Mutational analysis of a minibinder against RimO

The target is the MTTase N-terminal domain of the ribosomal protein uS12 methylthiotransferase RimO from Lachnoclostridium phytofermentans.

Target sequence: MKIFFISLGCDKNLVDSEVMLGLIRDRGFELTNDESEADIIVVNTCCFIHDAKEESINTILEMAEYKKSGSLKGLIVTGCLAQRYKEDILAEIPEVDALLGTTSYDAITEVIDKVLG

Starting binder sequence: GEREIRELLEKIAAAAEKGDLKYEKYSKELKRLGFPQKYSDEQFSIYLRALIRYYYARKEIEEAELLNQ

Co-folded model of the target and the binder:
């Protein structure tokens, strides 16, 4: 089981990413640097500035392509963009399997397990 | 001002539904008017939906072109 983790944007987001990565490693999941071989992609989004919001959306859409190719089992979106624009993301990007907001990072491994089924 | 930003958001949304290249022209103009610094979550939600719809419309065109090869 291989997880590709993308941390976008800002210093605060990096700290939150390190927390989630620690939980993922402690659960025994394998991390990969190659999104094409990942079973799960986690995108930790940033919405501090407009450019970061656009970068976050474009990254989610690019990762969603791996759902179309059939290689990806799950796409999880976390962070402040997920928190602030949850309804828009769910309505417009059907490839997104789950969202975690900024207060729920400790649930990342439970969400991964649920997506994997 | 805010009225001009609203008008551009409406144009962007309309162009995005069709995958129209004018989407990018209007998005550039929106940034010129200061959109990144002075907008509500509602204004960004309109832009966000337009961006996503434009992406899928453009992808559909690209896929059709590949199938014609």
């Amino acid at each position: 089981m291989k997880i590709f983790f993308i941390s976008l944007g800002c210093d605060k987001n990096l700290v939150d990413s390190e927390v989630m990565l620690g939980l993922i490693r402690d659960r025994g999941f394998e991390l990969t640097n190659d999104e094409s071989e990942a079973d799960i992609i986690v995108v930790n989004t940033c919405c501090f500035i407009h450019d970061a919001k656009e970068e976050s959306i474009n990254t989610i859409l690019e990762m969603a392509e791996y759902k179309k190719s059939g290689s990806l089992k799950g796409l999880i979106v976390t962070g402040c963009l997920a928190q602030r624009y949850k309804e828009d993301i769910l309505a417009e990007i059907p490839e997104v399997d789950a969202l975690l907001g900024t207060t729920s990072y400790d649930a990342i491994t439970e969400v991964i397990d649920k997506v994997l089924g | 001002g805010e009225r001009e930003i609203r008008e551009l958001l409406e144009k962007i949304a309309a162009a995005a539904e069709k995958g129209d290249l004018k989407y990018e022209k209007y998005s550039k103009e929106l940034k010129r008017l200061g959109f990144p610094q002075k907008y509500s979550d509602e204004q960004f939600s309109i832009y966000l939906r337009a961006l996503i719809r434009y992406y899928y419309a453009r992808k559909e065109i690209e896929e059709a072109e590949l199938l014609n090869q």

All structures and binding changes described here come from computational predictions, and none has been measured.

Step 1. Evaluating K59Y suggests much poorer binding. Binder Lys59, in helix 3, lies against target Glu65 and forms a salt bridge with it. Tyrosine removes the positive charge and adds bulk, either of which may explain why no reliable complex is obtained. The starting sequence remains the working design.

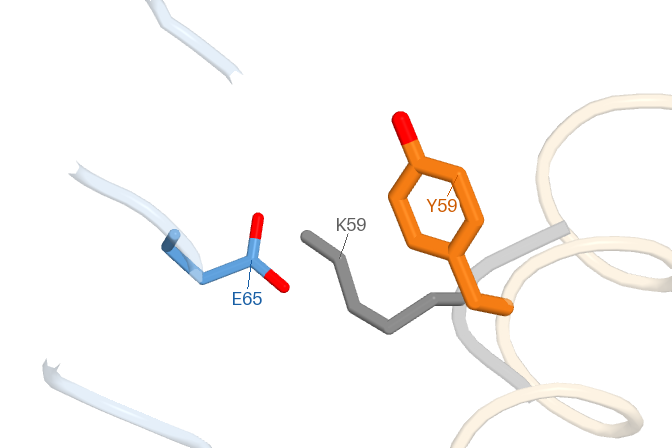
K59Y is shown near target Glu65, with the old side chain gray, the new one orange and target residues blue, as in all close-ups. Here and below, any dashes link polar atoms that lie close in one sampled model; the text follows the consensus of the predictions, so the two can differ.

Step 2. Y47F is classified as roughly neutral for predicted affinity. Binder Tyr47, in helix 3, rests against target Glu54 and hydrogen-bonds to it. Phenylalanine keeps only the packing, while binder Ile52 gains contact with target Ile57. The hydroxyl appears dispensable, but the mutation offers no clear advantage and is not kept.

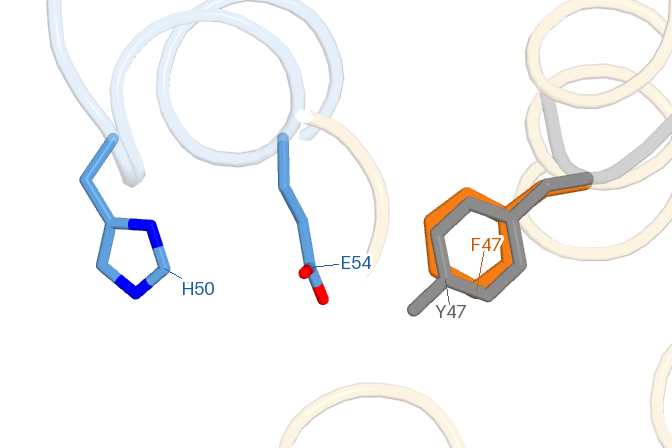
Y47F is shown with target His50 and Glu54.

Step 3. The F44K variant is expected to lose much of its affinity. Binder Phe44, in helix 3, nestles against target His50, Lys53 and Tyr85. Lysine probably replaces the ring's broad surface poorly and brings a like charge near target Lys53. The binder cannot be placed with confidence, and Phe44 stays.

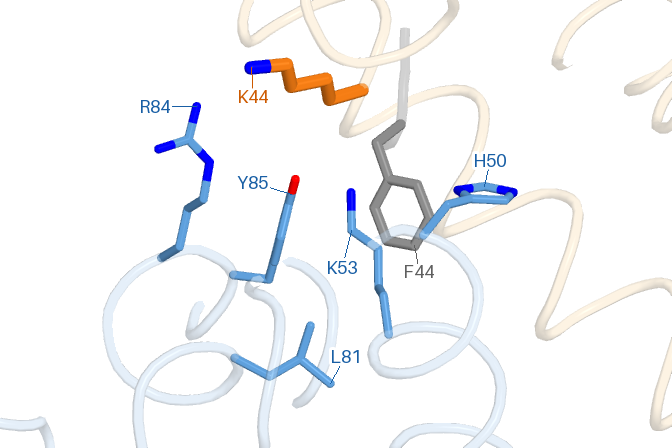
F44K is shown with target His50, Lys53, Leu81, Arg84 and Tyr85.

Step 4. Modelling Y56M suggests far weaker binding. Binder Tyr56, in helix 3, covers target Leu61 and hydrogen-bonds to target Glu95. Methionine is hydrophobic but has neither ring nor hydroxyl, so it probably cannot serve both partners. The binding mode becomes uncertain, and the mutation is dropped.

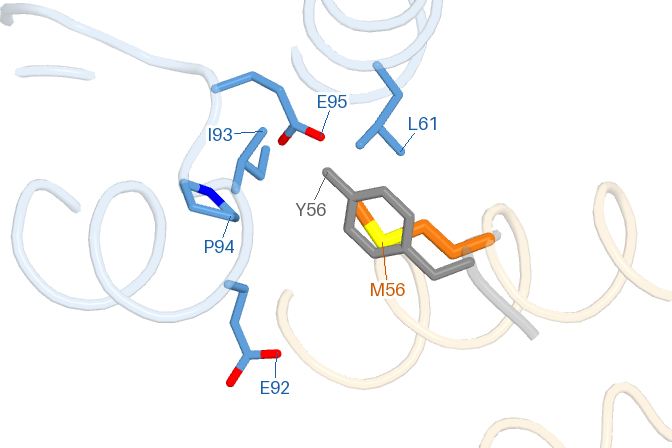
Y56M is shown with target Leu61, Glu92, Ile93, Pro94 and Glu95.

Step 5. K31Q with R53N is classified as strongly reducing predicted affinity. Binder Lys31, in helix 2, forms a salt bridge with target Glu54, as binder Arg53, in helix 3, does with target Glu92. Neutral amides cannot supply these charge pairs, and no dependable complex emerges. The loss cannot be divided between the mutations, and neither is kept.

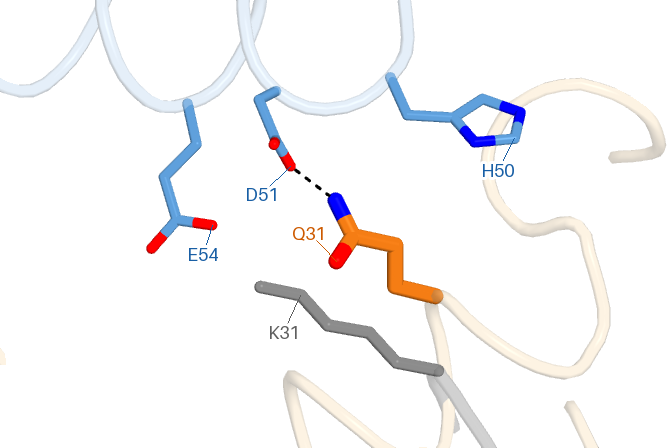
K31Q is shown with target His50, Asp51 and Glu54.

Step 6. The Y47W variant is predicted to bind far more weakly. Its placement is unreliable, so the fate of the packing and hydrogen bond to target Glu54 is unknown. Since phenylalanine is tolerated here, the larger indole is a likelier cause than the missing hydroxyl. Binder Tyr47 stays.

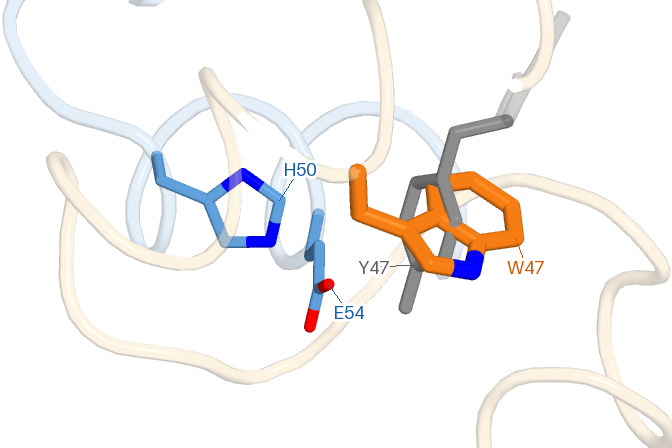
Y47W is shown near target His50 and Glu54, with the variant laid onto the earlier design's pose.

Step 7. Evaluating Y39L suggests better binding. Binder Tyr39, in the loop before helix 3, touches target His50 and hydrogen-bonds to target Lys53, whereas leucine makes no persistent contact. Elsewhere, binder Leu51 and Ile52 gain packing against target Glu54 and Ile57, respectively, and binder Leu48 loses target Asp88. The smaller residue may let the helix settle differently, though the contacts do not clearly explain the gain. Y39L enters the working design.

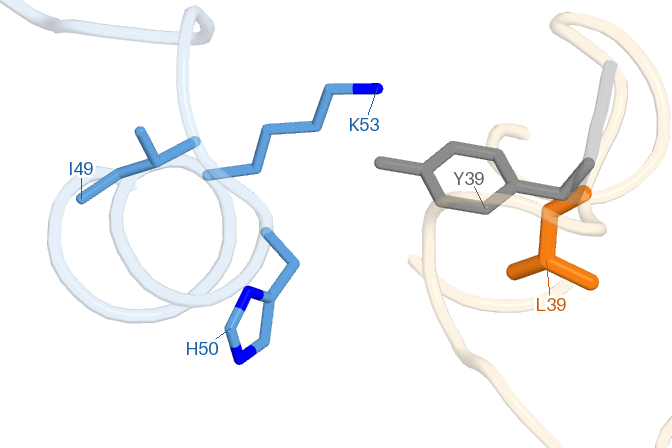
Y39L is shown with target Ile49, His50 and Lys53.

Step 8. F35Y with S45H is classified as sharply lowering predicted affinity. In the binder loop, Phe35 only grazes target His50 and Glu54, while tyrosine packs against His50 and hydrogen-bonds to its backbone and to Glu54. In helix 3, histidine keeps the hydrogen bond from binder Ser45 to target Asp88 and adds contact with target Tyr85. These richer contacts do not account for the loss, and both mutations are discarded.

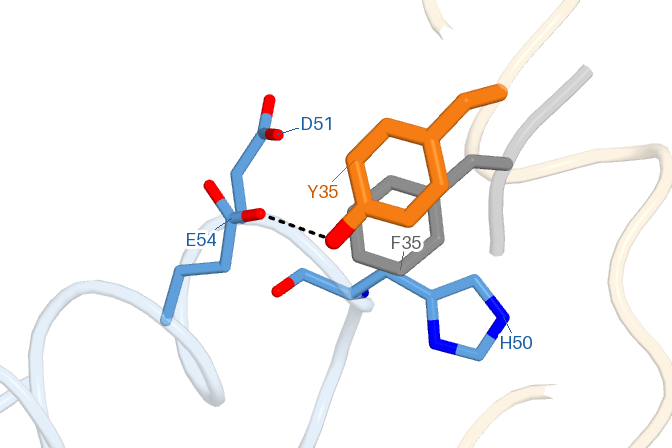
F35Y is shown with target His50, Asp51 and Glu54.

Step 9. The Y55I variant is expected to lose substantial affinity. Binder Tyr55, in helix 3, leans on target Leu61 and hydrogen-bonds to target Glu65. Isoleucine is shorter and lacks a polar tip, so it probably cannot bridge these residues. No trustworthy arrangement is found, and Tyr55 stays.

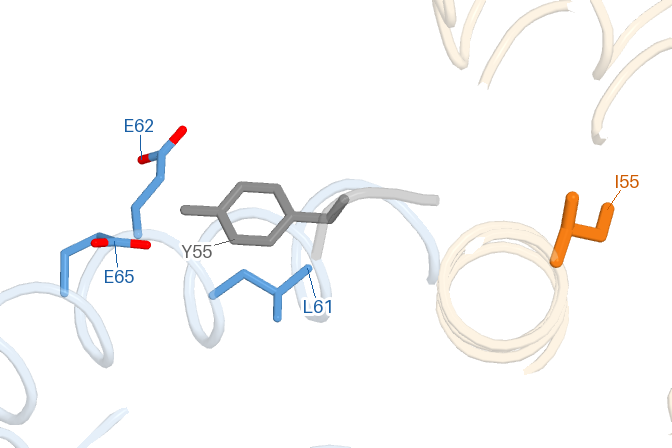
Y55I is shown near target Leu61, Glu62 and Glu65, with the variant laid onto the earlier design's pose.

Step 10. Modelling R49E with R53D suggests much poorer binding. Binder Arg49, in helix 3, lies along target Asp88 and Glu92 and forms a salt bridge with Asp88, while binder Arg53 pairs with Glu92. Reversing both charges plausibly turns attraction into repulsion, and the complex is no longer well defined. Both arginines are retained.

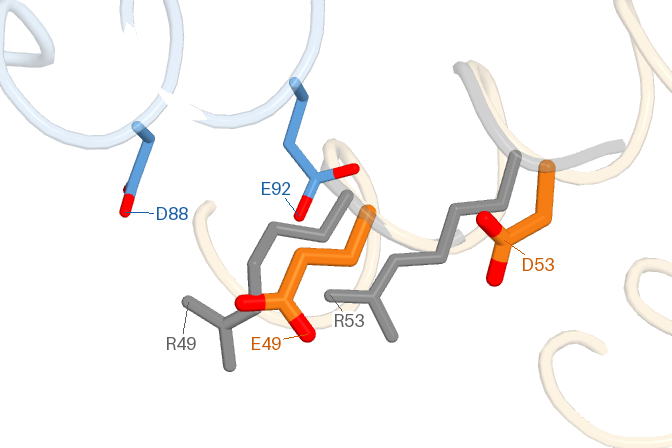
R49E and R53D are shown with target Asp88 and Glu92.

Step 11. Y47K with Y55R is classified as strongly reducing predicted affinity. Binder Lys47 forms a salt bridge with target Glu54 in place of tyrosine's packing and hydrogen bond. Binder Arg55 still touches target Leu61, but hydrogen-bonds to target Asn58 instead of Glu65. The added charges apparently fail to compensate for the lost rings, although neither mutation is isolated. The pair is rejected.

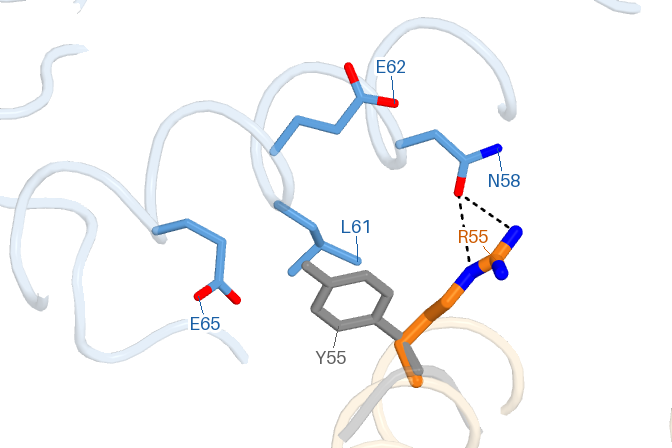
Y55R is shown with target Asn58, Leu61, Glu62 and Glu65.

Step 12. The R49Y variant is predicted to lose much of its affinity. Tyrosine still meets target Asp88 but gives up the salt bridge and the contact with target Glu92, and binder Leu48 loses target Tyr85. Consistent with step 10, this acidic patch seems to favor a long, positive side chain. Binder Arg49 stays.

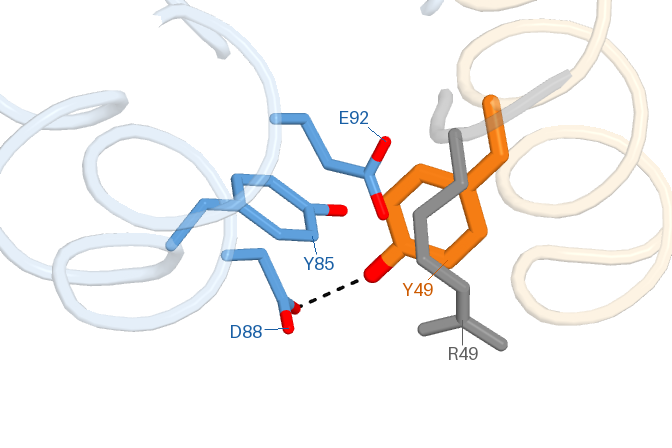
R49Y is shown with target Tyr85, Asp88 and Glu92.

Step 13. Evaluating L48M with E60R suggests better binding. Both positions lie in helix 3. Methionine keeps leucine's packing against target Ile57 and Tyr85 and also reaches target Asp88. Binder Phe44 gains target Ile57, and binder Glu63 forms a salt bridge with target Lys68. Position 60 has no lasting contact as either residue, though arginine may suit the acidic target at a distance. Neither mutation can be credited alone, and both join the working design.

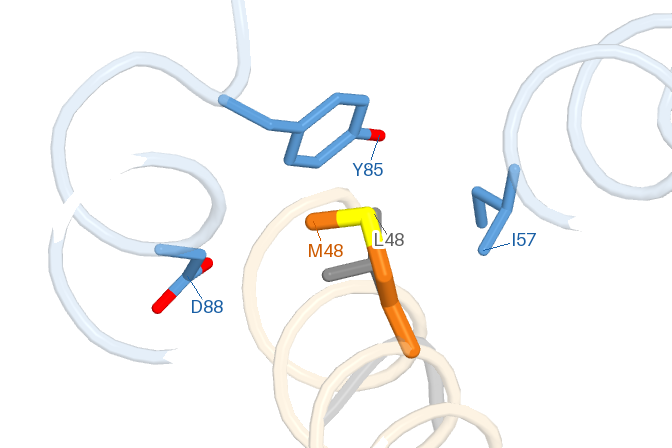
L48M is shown with target Ile57, Tyr85 and Asp88.

Step 14. M48W is classified as greatly lowering predicted affinity. Binder Met48 fits among target Ile57, Tyr85 and Asp88, a site that also accepts leucine. The rigid indole is probably too large for it, and the binder has no convincing placement. Met48 stays.

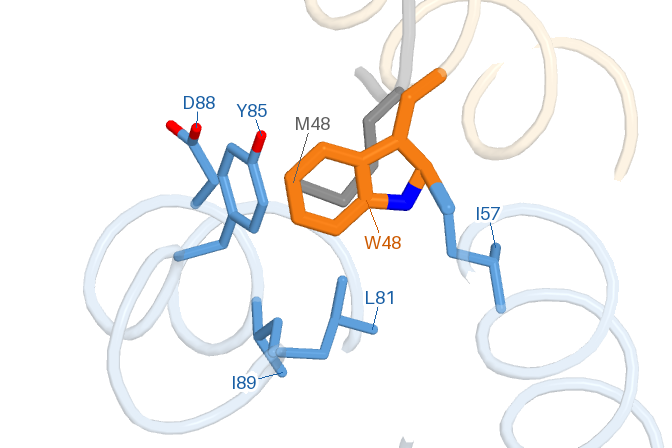
M48W is shown with target Ile57, Leu81, Tyr85, Asp88 and Ile89.

Step 15. The R53A variant is expected to lose affinity. Alanine gives up the salt bridge to target Glu92 and makes no stable contact in its place. This supports a useful role for the charge and, since the decline is milder, hints that losing this bridge is only part of the explanation in steps 5 and 10. Binder Arg53 is retained.

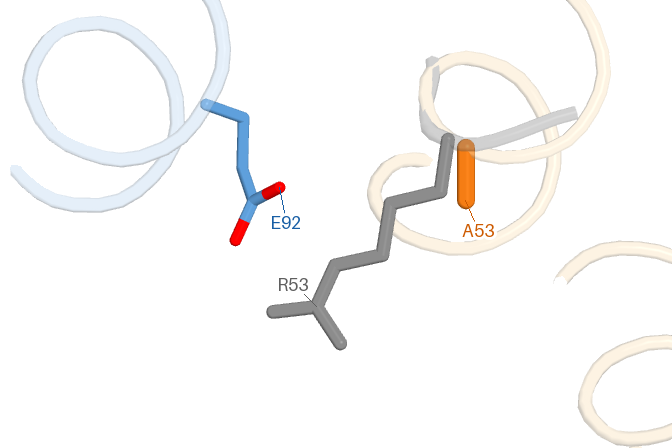
R53A is shown with target Glu92.

Step 16. Modelling P36Q with S45F suggests poorer binding. In the binder loop, glutamine keeps proline's contact with target His50 and adds hydrogen bonds to target Asp51 and Glu54. Binder Phe45 trades serine's hydrogen bond for packing against target Tyr85 and Asp88. Binder Gln37 and Tyr56 gain target Asp51 and Ile93, respectively. However, binder Phe44 loses target Tyr85, and both the Met48 contact and the Arg49 salt bridge with target Asp88 disappear. Bulk at position 45 may crowd these neighbors, but its effect is not isolated. Neither mutation is kept.

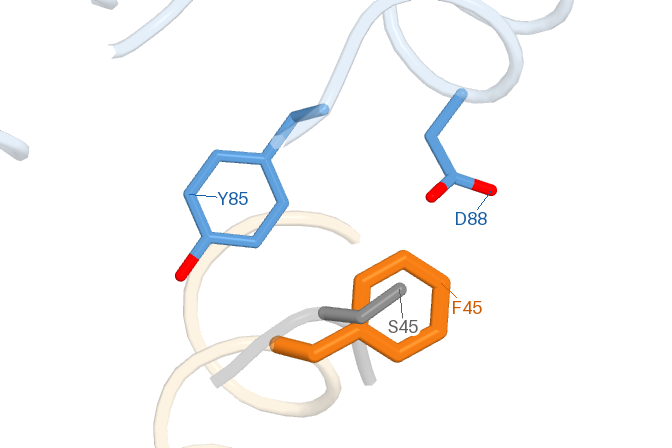
S45F is shown with target Tyr85 and Asp88.

Step 17. P36F is classified as strongly enhancing predicted affinity. Binder Pro36 touches only target His50, whereas phenylalanine spreads across target His50, Asp51 and Glu54. Binder Gln37 gains a hydrogen bond to target Asp51, and binder Asp41 a salt bridge with target Lys53. The ring probably covers this patch more fully without disturbing helix 3. P36F enters the working design.

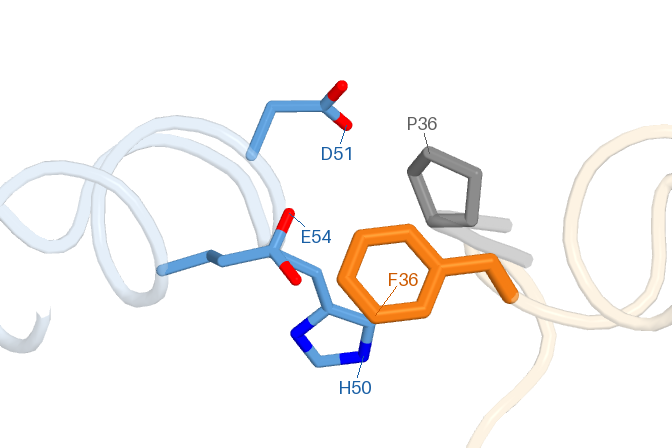
P36F is shown with target His50, Asp51 and Glu54, with the old binder laid onto the new pose.

The best design combines P36F, Y39L, L48M and E60R. It has a confidently modelled interface and is predicted to bind far better than the starting design.

Final binder sequence: GEREIRELLEKIAAAAEKGDLKYEKYSKELKRLGFFQKLSDEQFSIYMRALIRYYYARKRIEEAELLNQ

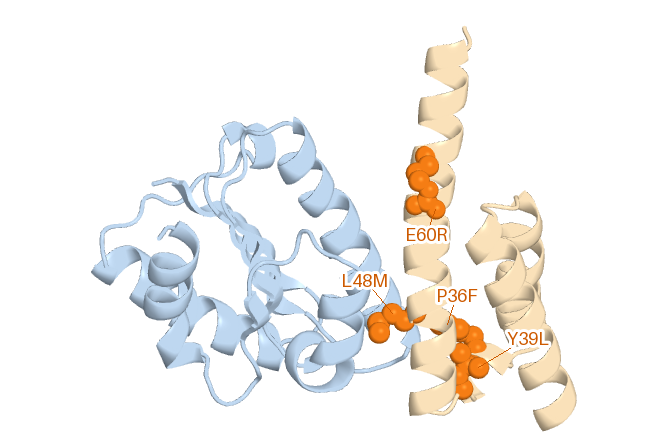
The whole final complex is shown with the target pale blue, the binder pale orange and the side chains that differ from the start as orange spheres.

The predictions favor a binder that lays hydrophobic side chains from helix 3 across target Ile57, Leu61 and Tyr85. Phe44, a medium-sized residue such as Met48, and the untested Ile52 form this core. Position 47 accepts tyrosine or phenylalanine against target Glu54, while tyrosines at 55 and 56 combine packing on target Leu61 with hydrogen bonds to target Glu65 and Glu95. In the loop, phenylalanine is favored at 36, over target His50, Asp51 and Glu54, and leucine is preferred to tyrosine at 39.

Around this core, the predictions favor complementary charges: binder Arg49 and Arg53 against target Asp88 and Glu92, and binder Asp41, also untested, against target Lys53 and Arg84. Binder Lys31 pairs with target Glu54 but is mutated only in combination. Binder Lys59 is worth keeping on the evidence of step 1, although its salt bridge is absent from the final model.

The predictions disfavor tryptophan at 47 or 48, the tested nonaromatic replacements at 44, 55 and 56, and removal or reversal of the positive charges facing the acidic patch. Enlarging Ser45 also looks unfavorable, though only paired mutations test it. Additional contacts alone do not ensure better predicted binding.